# A nanobody against ribosome-binding factor A

A loop methionine stands out on this face of *Stutzerimonas stutzeri* ribosome-binding factor A, beside a patch of strands flanked by helices.

Target: MAKEFSRTQRIGDQMQRELALLIQREIKDPRLGLITITAVDVSRDLSHAKIFITIMGQDDDQEAIKGNLRILNDAAGFLRMQLGKSMKLRTVPQLHFNYDASIRRGVELSSLIERAVAEDRKHSDERGE

Starting nanobody: QVQLVETGGGLVQAGGSLRLSCVASGGTFVILEMGWFRQAPGKERDFVAGINWGSGSTYYQDSVKGRFTISRDNAKNTVYLQMNSLKPEDTAVYYCKAIVGPGRGSRIAYTVWGRGTLVTVSS

Predicted complex (target, then binder):
Amino acid sequence: MAKEFSRTQRIGDQMQRELALLIQREIKDPRLGLITITAVDVSRDLSHAKIFITIMGQDDDQEAIKGNLRILNDAAGFLRMQLGKSMKLRTVPQLHFNYDASIRRGVELSSLIERAVAEDRKHSDERGE
Amino acid sequence: QVQLVETGGGLVQAGGSLRLSCVASGGTFVILEMGWFRQAPGKERDFVAGINWGSGSTYYQDSVKGRFTISRDNAKNTVYLQMNSLKPEDTAVYYCKAIVGPGRGSRIAYTVWGRGTLVTVSS
């Protein structure tokens, strides 16, 4: 229903803001990079949330990405508890941290478009001769 | 189309200071983070410093801690890098990076890079 969709979206938006602060202030692992939460996708029944992240300076390093995700997912229960206190929710979704691959896909799509344009121009030139 | 424009690069003697600026502009967007990378000739592009836009939290490469300070002006969509106690090994093209989205809780976030500004530190 539209009401539930709006509620999950509002909860997700608030979780995004609150988690950014909590991760910075509460996770003291020096191996954790600068985490940016790019999206929070809350299930309709509010039982689970997918937290999408990027890691400044480490997005090209697959081992670093795995390490950061492990740290965050290991801390998910603690972060969930802290989030419940800050948001004053009776039930907080379980947190599942995932890397946001769509950031890389956007760059790849732009490169694909540029190649297609170059191909079209090359094809046009050959016919025009 | 979001564009990032860096300014403030130049030639400076070792021990000197420079301040870099990077302005994000173009269309409707939300900044999620901004930061600085650098690339010395023949080397890979390396992270220098970053700032989370929402929280204001900062993060630094170890080699620049205590010498460089990242800051922001939310109203101007601008990030700054104050570089003090510069060393010849800081010589590089400095690139601004941002992660931006079209709105709150963005479904499609993407990376934008600036064109870079050259910093040369002479001994």

All structures here are computed, and every verdict on binding is a prediction rather than a measurement. Numbering runs sequentially along each chain, with no antibody scheme.

At the start, nanobody E33, F37 and F47 surround that methionine, target M56, and E33 hydrogen-bonds to target T36. Each candidate carries swaps in the nanobody and is compared with the parent sequence, the best design so far.

## 1. G50N and Y110S

Per the model, G50N with Y110S probably impairs recognition. In the parent, CDR2's G50 grazes target L34 and M56, and CDR3's Y110 grazes target I103. Polar replacements may suit these hydrophobic neighbours poorly, but the candidate has no reliable pose to check.

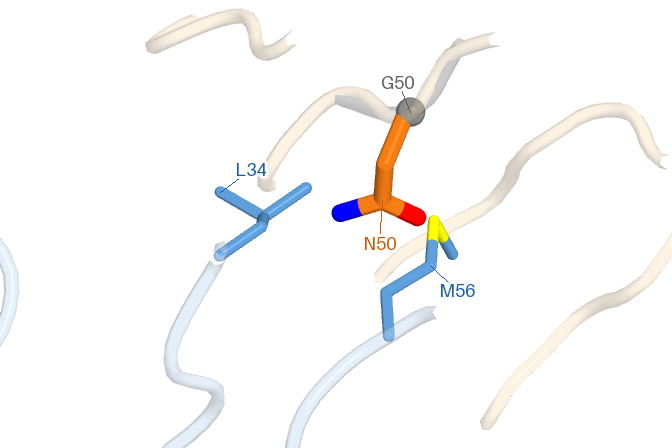
G50N laid onto the earlier pose near target L34 and M56, with the old residue gray, the new one orange and target residues blue. The close-ups each come from a single predicted structure, whose polar contacts are dashed; only those that persist from model to model count as bonds in the text.

## 2. L32I and M34L

All told, the L32I, M34L variant is predicted to bind more weakly. In CDR1, L32 rests on target T38 and M34 skims target M56. Both swaps stay hydrophobic, yet the docking becomes uncertain, so side-chain shape may matter.

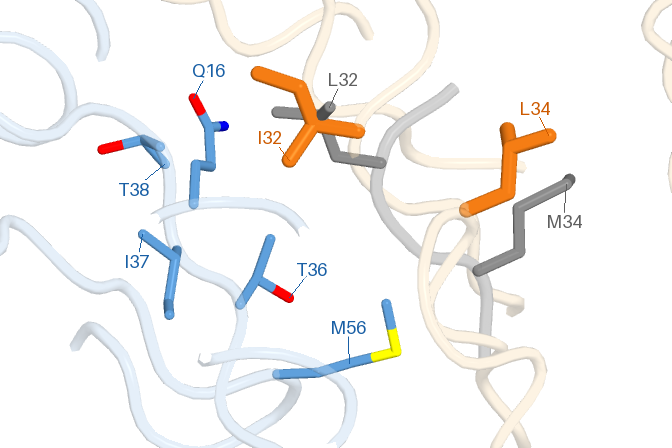
L32I and M34L near target T36, T38 and M56.

## 3. G50S and Y110R

G50S with Y110R is likely a looser binder than the parent. Serine adds a hydroxyl near target L34 and M56, and arginine brings charge near target I103. The model cannot place this candidate confidently, and neither swap can be singled out.

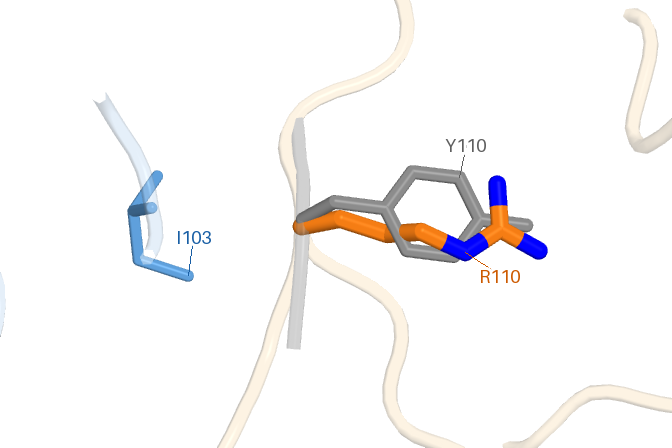
Y110R laid onto the earlier pose beside target I103.

## 4. M34V and R107L

The model suggests that M34V with R107L hinders recognition. Valine shortens a side chain near target M56, while leucine removes a CDR3 charge near target Q9. Both original contacts are faint and no dependable pose emerges, leaving the loss unexplained.

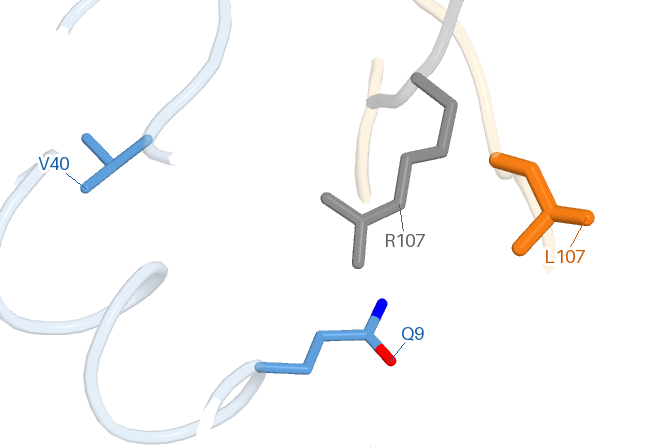
R107L near target Q9 and V40.

## 5. G35L and A109D

Overall, the G35L, A109D variant has weaker predicted binding. CDR1's G35 lies at the edge of target M56, and CDR3's A109 sits against target T38. Added bulk or a partly buried charge could be costly, though the new pose is too doubtful to tell.

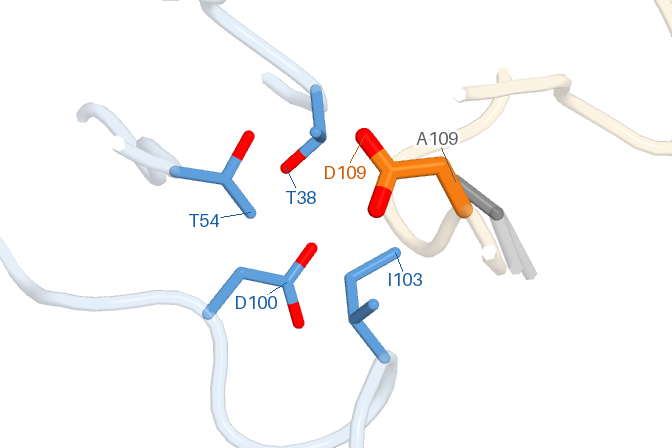
A109D laid onto the earlier pose near target T38, T54, D100 and I103.

## 6. G50Y and Y59F

G50Y with Y59F is expected to hold less tightly than the parent. Position 50 gains a large ring near target L34 and M56, while CDR2's Y59, which leans on L34, loses its hydroxyl. Crowding is plausible, but the placement is unresolved.

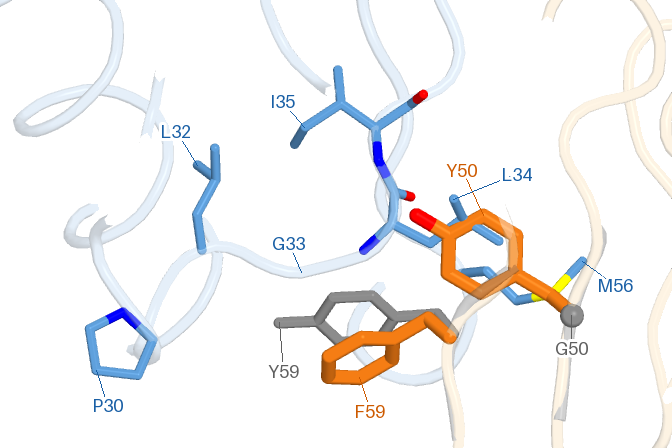
G50Y and Y59F laid onto the earlier pose near target G33, L34 and M56.

## 7. N52Y and Y59P

Per the model, N52Y with Y59P probably harms recognition. CDR2's N52 only brushes target L34, I35 and T36, and tyrosine needs much more room. Proline removes the ring lying on target L34 and constrains the backbone. Either could explain why no convincing pose appears.

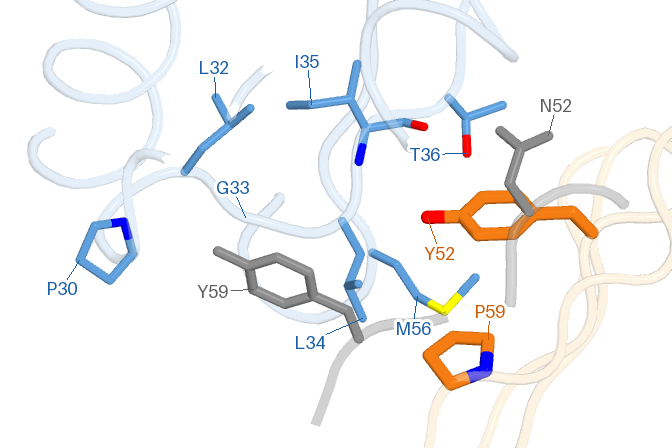
N52Y and Y59P near target G33, L34, I35 and T36.

## 8. I99F and S106G

Taken together, I99F and S106G weaken computed binding. In CDR3, I99 lightly meets target T38, T54 and I103, while S106 has no lasting contact. A bulkier ring or a floppier loop may be behind the uncertain docking.

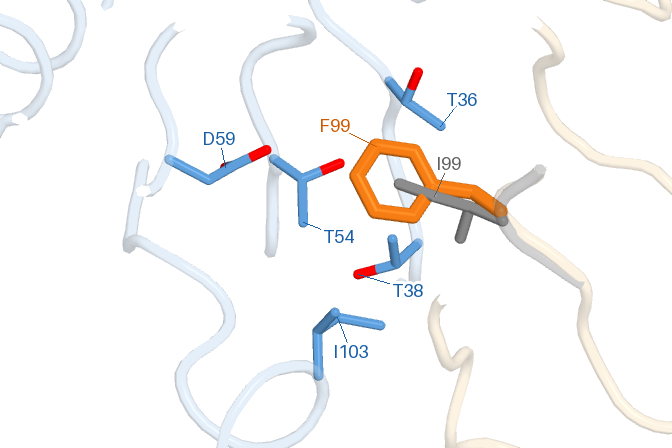
I99F laid onto the earlier pose near target T36, T38, T54 and I103.

## 9. G50N and I51V

G50N with I51V is likely on par with the parent, which stays. Both CDR2 positions give up their faint contacts with target L34 and M56, and the nanobody docks differently. Asparagine at 50 is thus tolerable in this pairing, though perhaps not in the original pose.

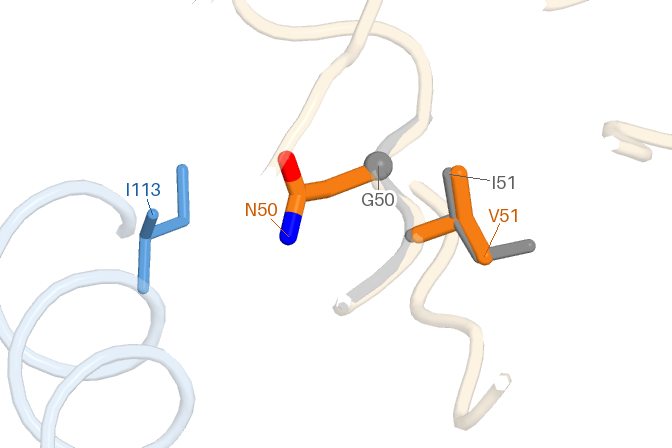
G50N and I51V near target I113, with the old binder laid onto the new pose.

## 10. N52Y and S57R

In the model, N52Y with S57R probably reduces recognition. CDR2's S57 touches target Q24, and arginine is much longer. The pose is again unreliable. Tyrosine at 52, shared with candidate 7, is a suspect but is never tested alone.

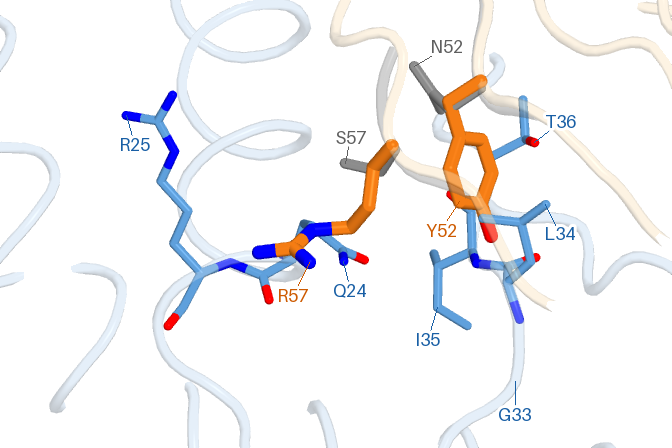
N52Y and S57R laid onto the earlier pose near target Q24, R25, L34 and T36.

## 11. N52F and G105Y

All told, the N52F, G105Y variant should bind more weakly, by prediction. CDR3's G105 has no stable target partner, and the candidate finds no clear pose. Another loss with a ring at 52 suggests limited room beside target L34, I35 and T36.

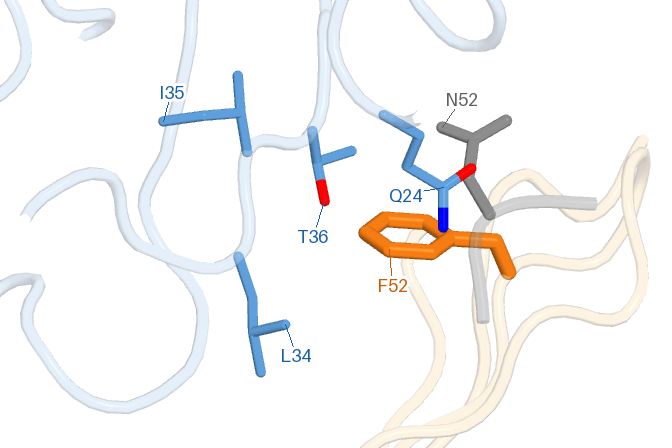
N52F near target Q24, L34, I35 and T36.

## 12. I99N and R104N

I99N with R104N is predicted to be looser than the parent. CDR3's R104 makes no persistent contact, while asparagine at 99 removes hydrophobic surface near target T38, T54 and I103. The pose is doubtful, as with phenylalanine, hinting that isoleucine suits this spot.

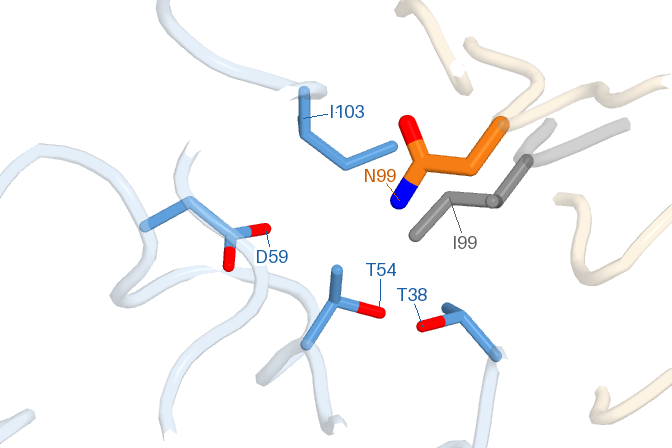
I99N near target T38, T54, D59 and I103.

## 13. R104G and T111V

Per the model, R104G with T111V probably enhances recognition. Position 104 stays clear of the target. CDR3's T111 only grazes target I103, whereas valine packs against both I103 and V107. Trading a hydroxyl for a methyl plausibly suits this hydrophobic helix face, although the swaps are not separated. Both enter the parent sequence.

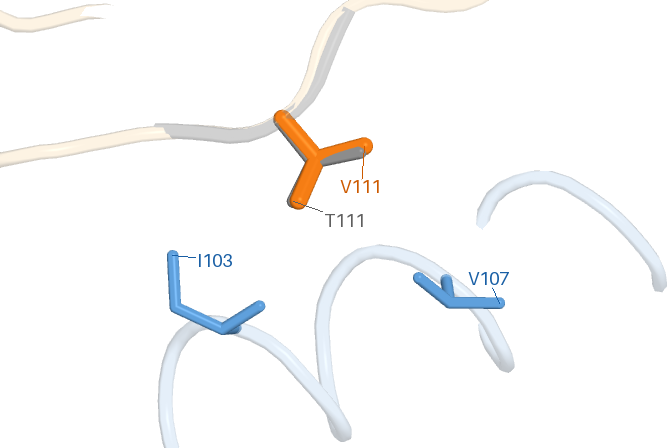
T111V beside target I103 and V107, with the old binder laid onto the new pose.

## 14. N52I and S57R

On balance, the N52I, S57R variant has stronger predicted binding. Isoleucine turns asparagine's glancing contacts into packing on target L34 and M56, and arginine lies along target Q24 and L34. Nanobody L32 also settles on target T36. A branched hydrophobe may fit at 52 where rings do not, though the parent has changed since those candidates. Both swaps carry forward.

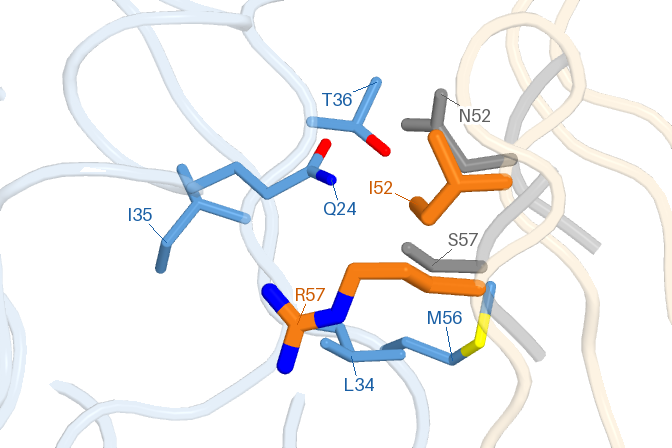
N52I and S57R near target Q24, L34, T36 and M56.

## 15. I51V and G104L

I51V with G104L likely matches the parent in modelled binding. Position 51 still skims target M56, and leucine at 104 loses glycine's slight touch on target D13. Both positions appear peripheral, and neither swap is kept.

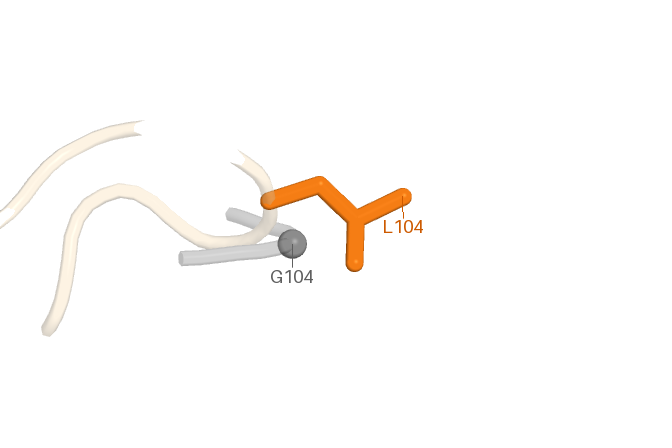
G104L, with no target residue close enough to draw.

## 16. E33T and T58A

Per the model, E33T with T58A probably enhances recognition by a wide margin. Threonine at 33 keeps the hydrogen bond to target T36 and packs on target L34 and T36 instead of M56. Alanine at 58 drops a faint contact with L34.

The pose shifts: nanobody F37 gains packing on target M56, I52 on Q24 and Y59 on G33. Meanwhile I52 and Y59 leave target M56, and R57 leaves L34. A short, neutral side chain may suit this largely nonpolar patch better than glutamate, but credit belongs to the pair, which joins the parent sequence.

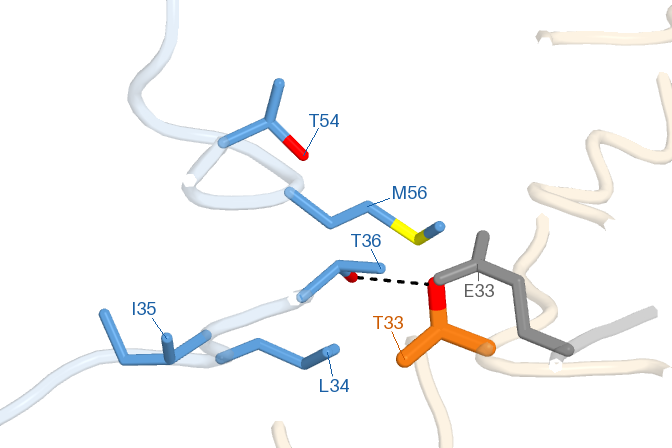
E33T near target L34, T36, T54 and M56.

## 17. G105A and R107Y

All told, the G105A, R107Y variant is predicted to bind about equally. In this parent, R107 lies on target Q9, G12 and D13, forming a salt bridge with D13. Tyrosine instead packs on target D13, Q16, T38 and A39, hydrogen-bonding to Q16 and the I37 backbone. A105 remains marginal, and a shift in pose takes nanobody W113 off target V107. Gains and losses may cancel, and the parent stays.

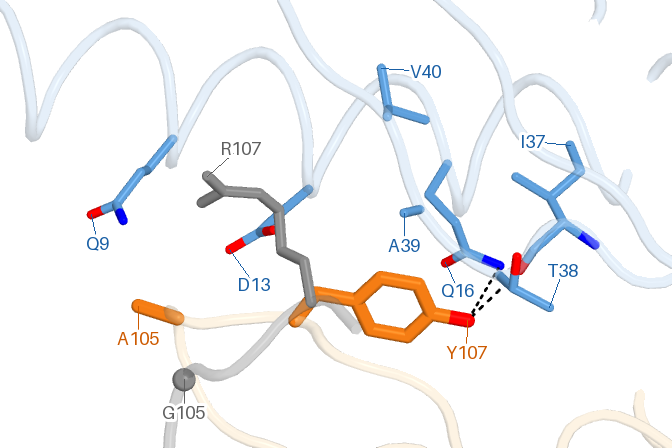
R107Y and G105A near target Q9, D13, Q16, I37 and T38.

## 18. R107G and I108F

R107G with I108F is expected to be level with the parent, which is retained. Glycine forfeits the packing and salt bridge at target D13. As the pose shifts, position 108 exchanges a light touch on target T38 for one on target R105. The contacts do not explain the tie, but the salt bridge appears dispensable.

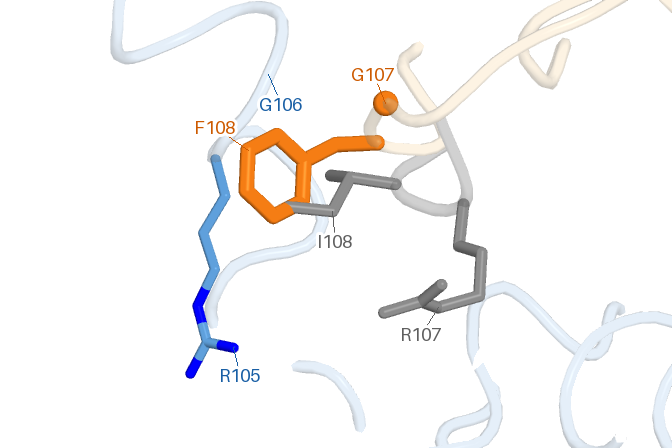
R107G and I108F near target R105 and G106, with the old binder laid onto the new pose.

## What the target wants

Candidate 16 is the best design, with a confidently modelled interface and far stronger predicted binding than the start. It carries E33T, N52I, S57R, T58A, R104G and T111V.

Final nanobody: QVQLVETGGGLVQAGGSLRLSCVASGGTFVILTMGWFRQAPGKERDFVAGIIWGSGRAYYQDSVKGRFTISRDNAKNTVYLQMNSLKPEDTAVYYCKAIVGPGGGSRIAYVVWGRGTLVTVSS

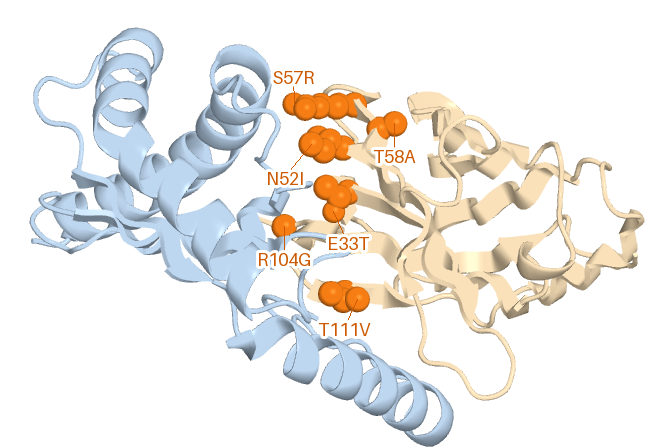
The final complex, with the target pale blue, the nanobody pale orange and side chains that differ from the start as orange spheres.

The predictions favor hydrophobic cover for target L34 and M56. Nanobody I52 and Y59 cover L34, with Y59 also hydrogen-bonding to the target G33 backbone, while F37, F47 and I99 enclose M56. Target T36 suits a short, neutral hydrogen-bonding partner such as T33. Small A109 pairs backbone to backbone with target T38, and a compact hydrophobe at 111 meets target I103 and V107, with nanobody W113 alongside. Nanobody positions 104 and 107 appear permissive.

The predictions disfavor rings at nanobody position 52, and caution against enlarging G50, charging A109 or replacing L32, M34, Y59, I99 or Y110. Since every swap comes paired with another, these preferences remain inferences.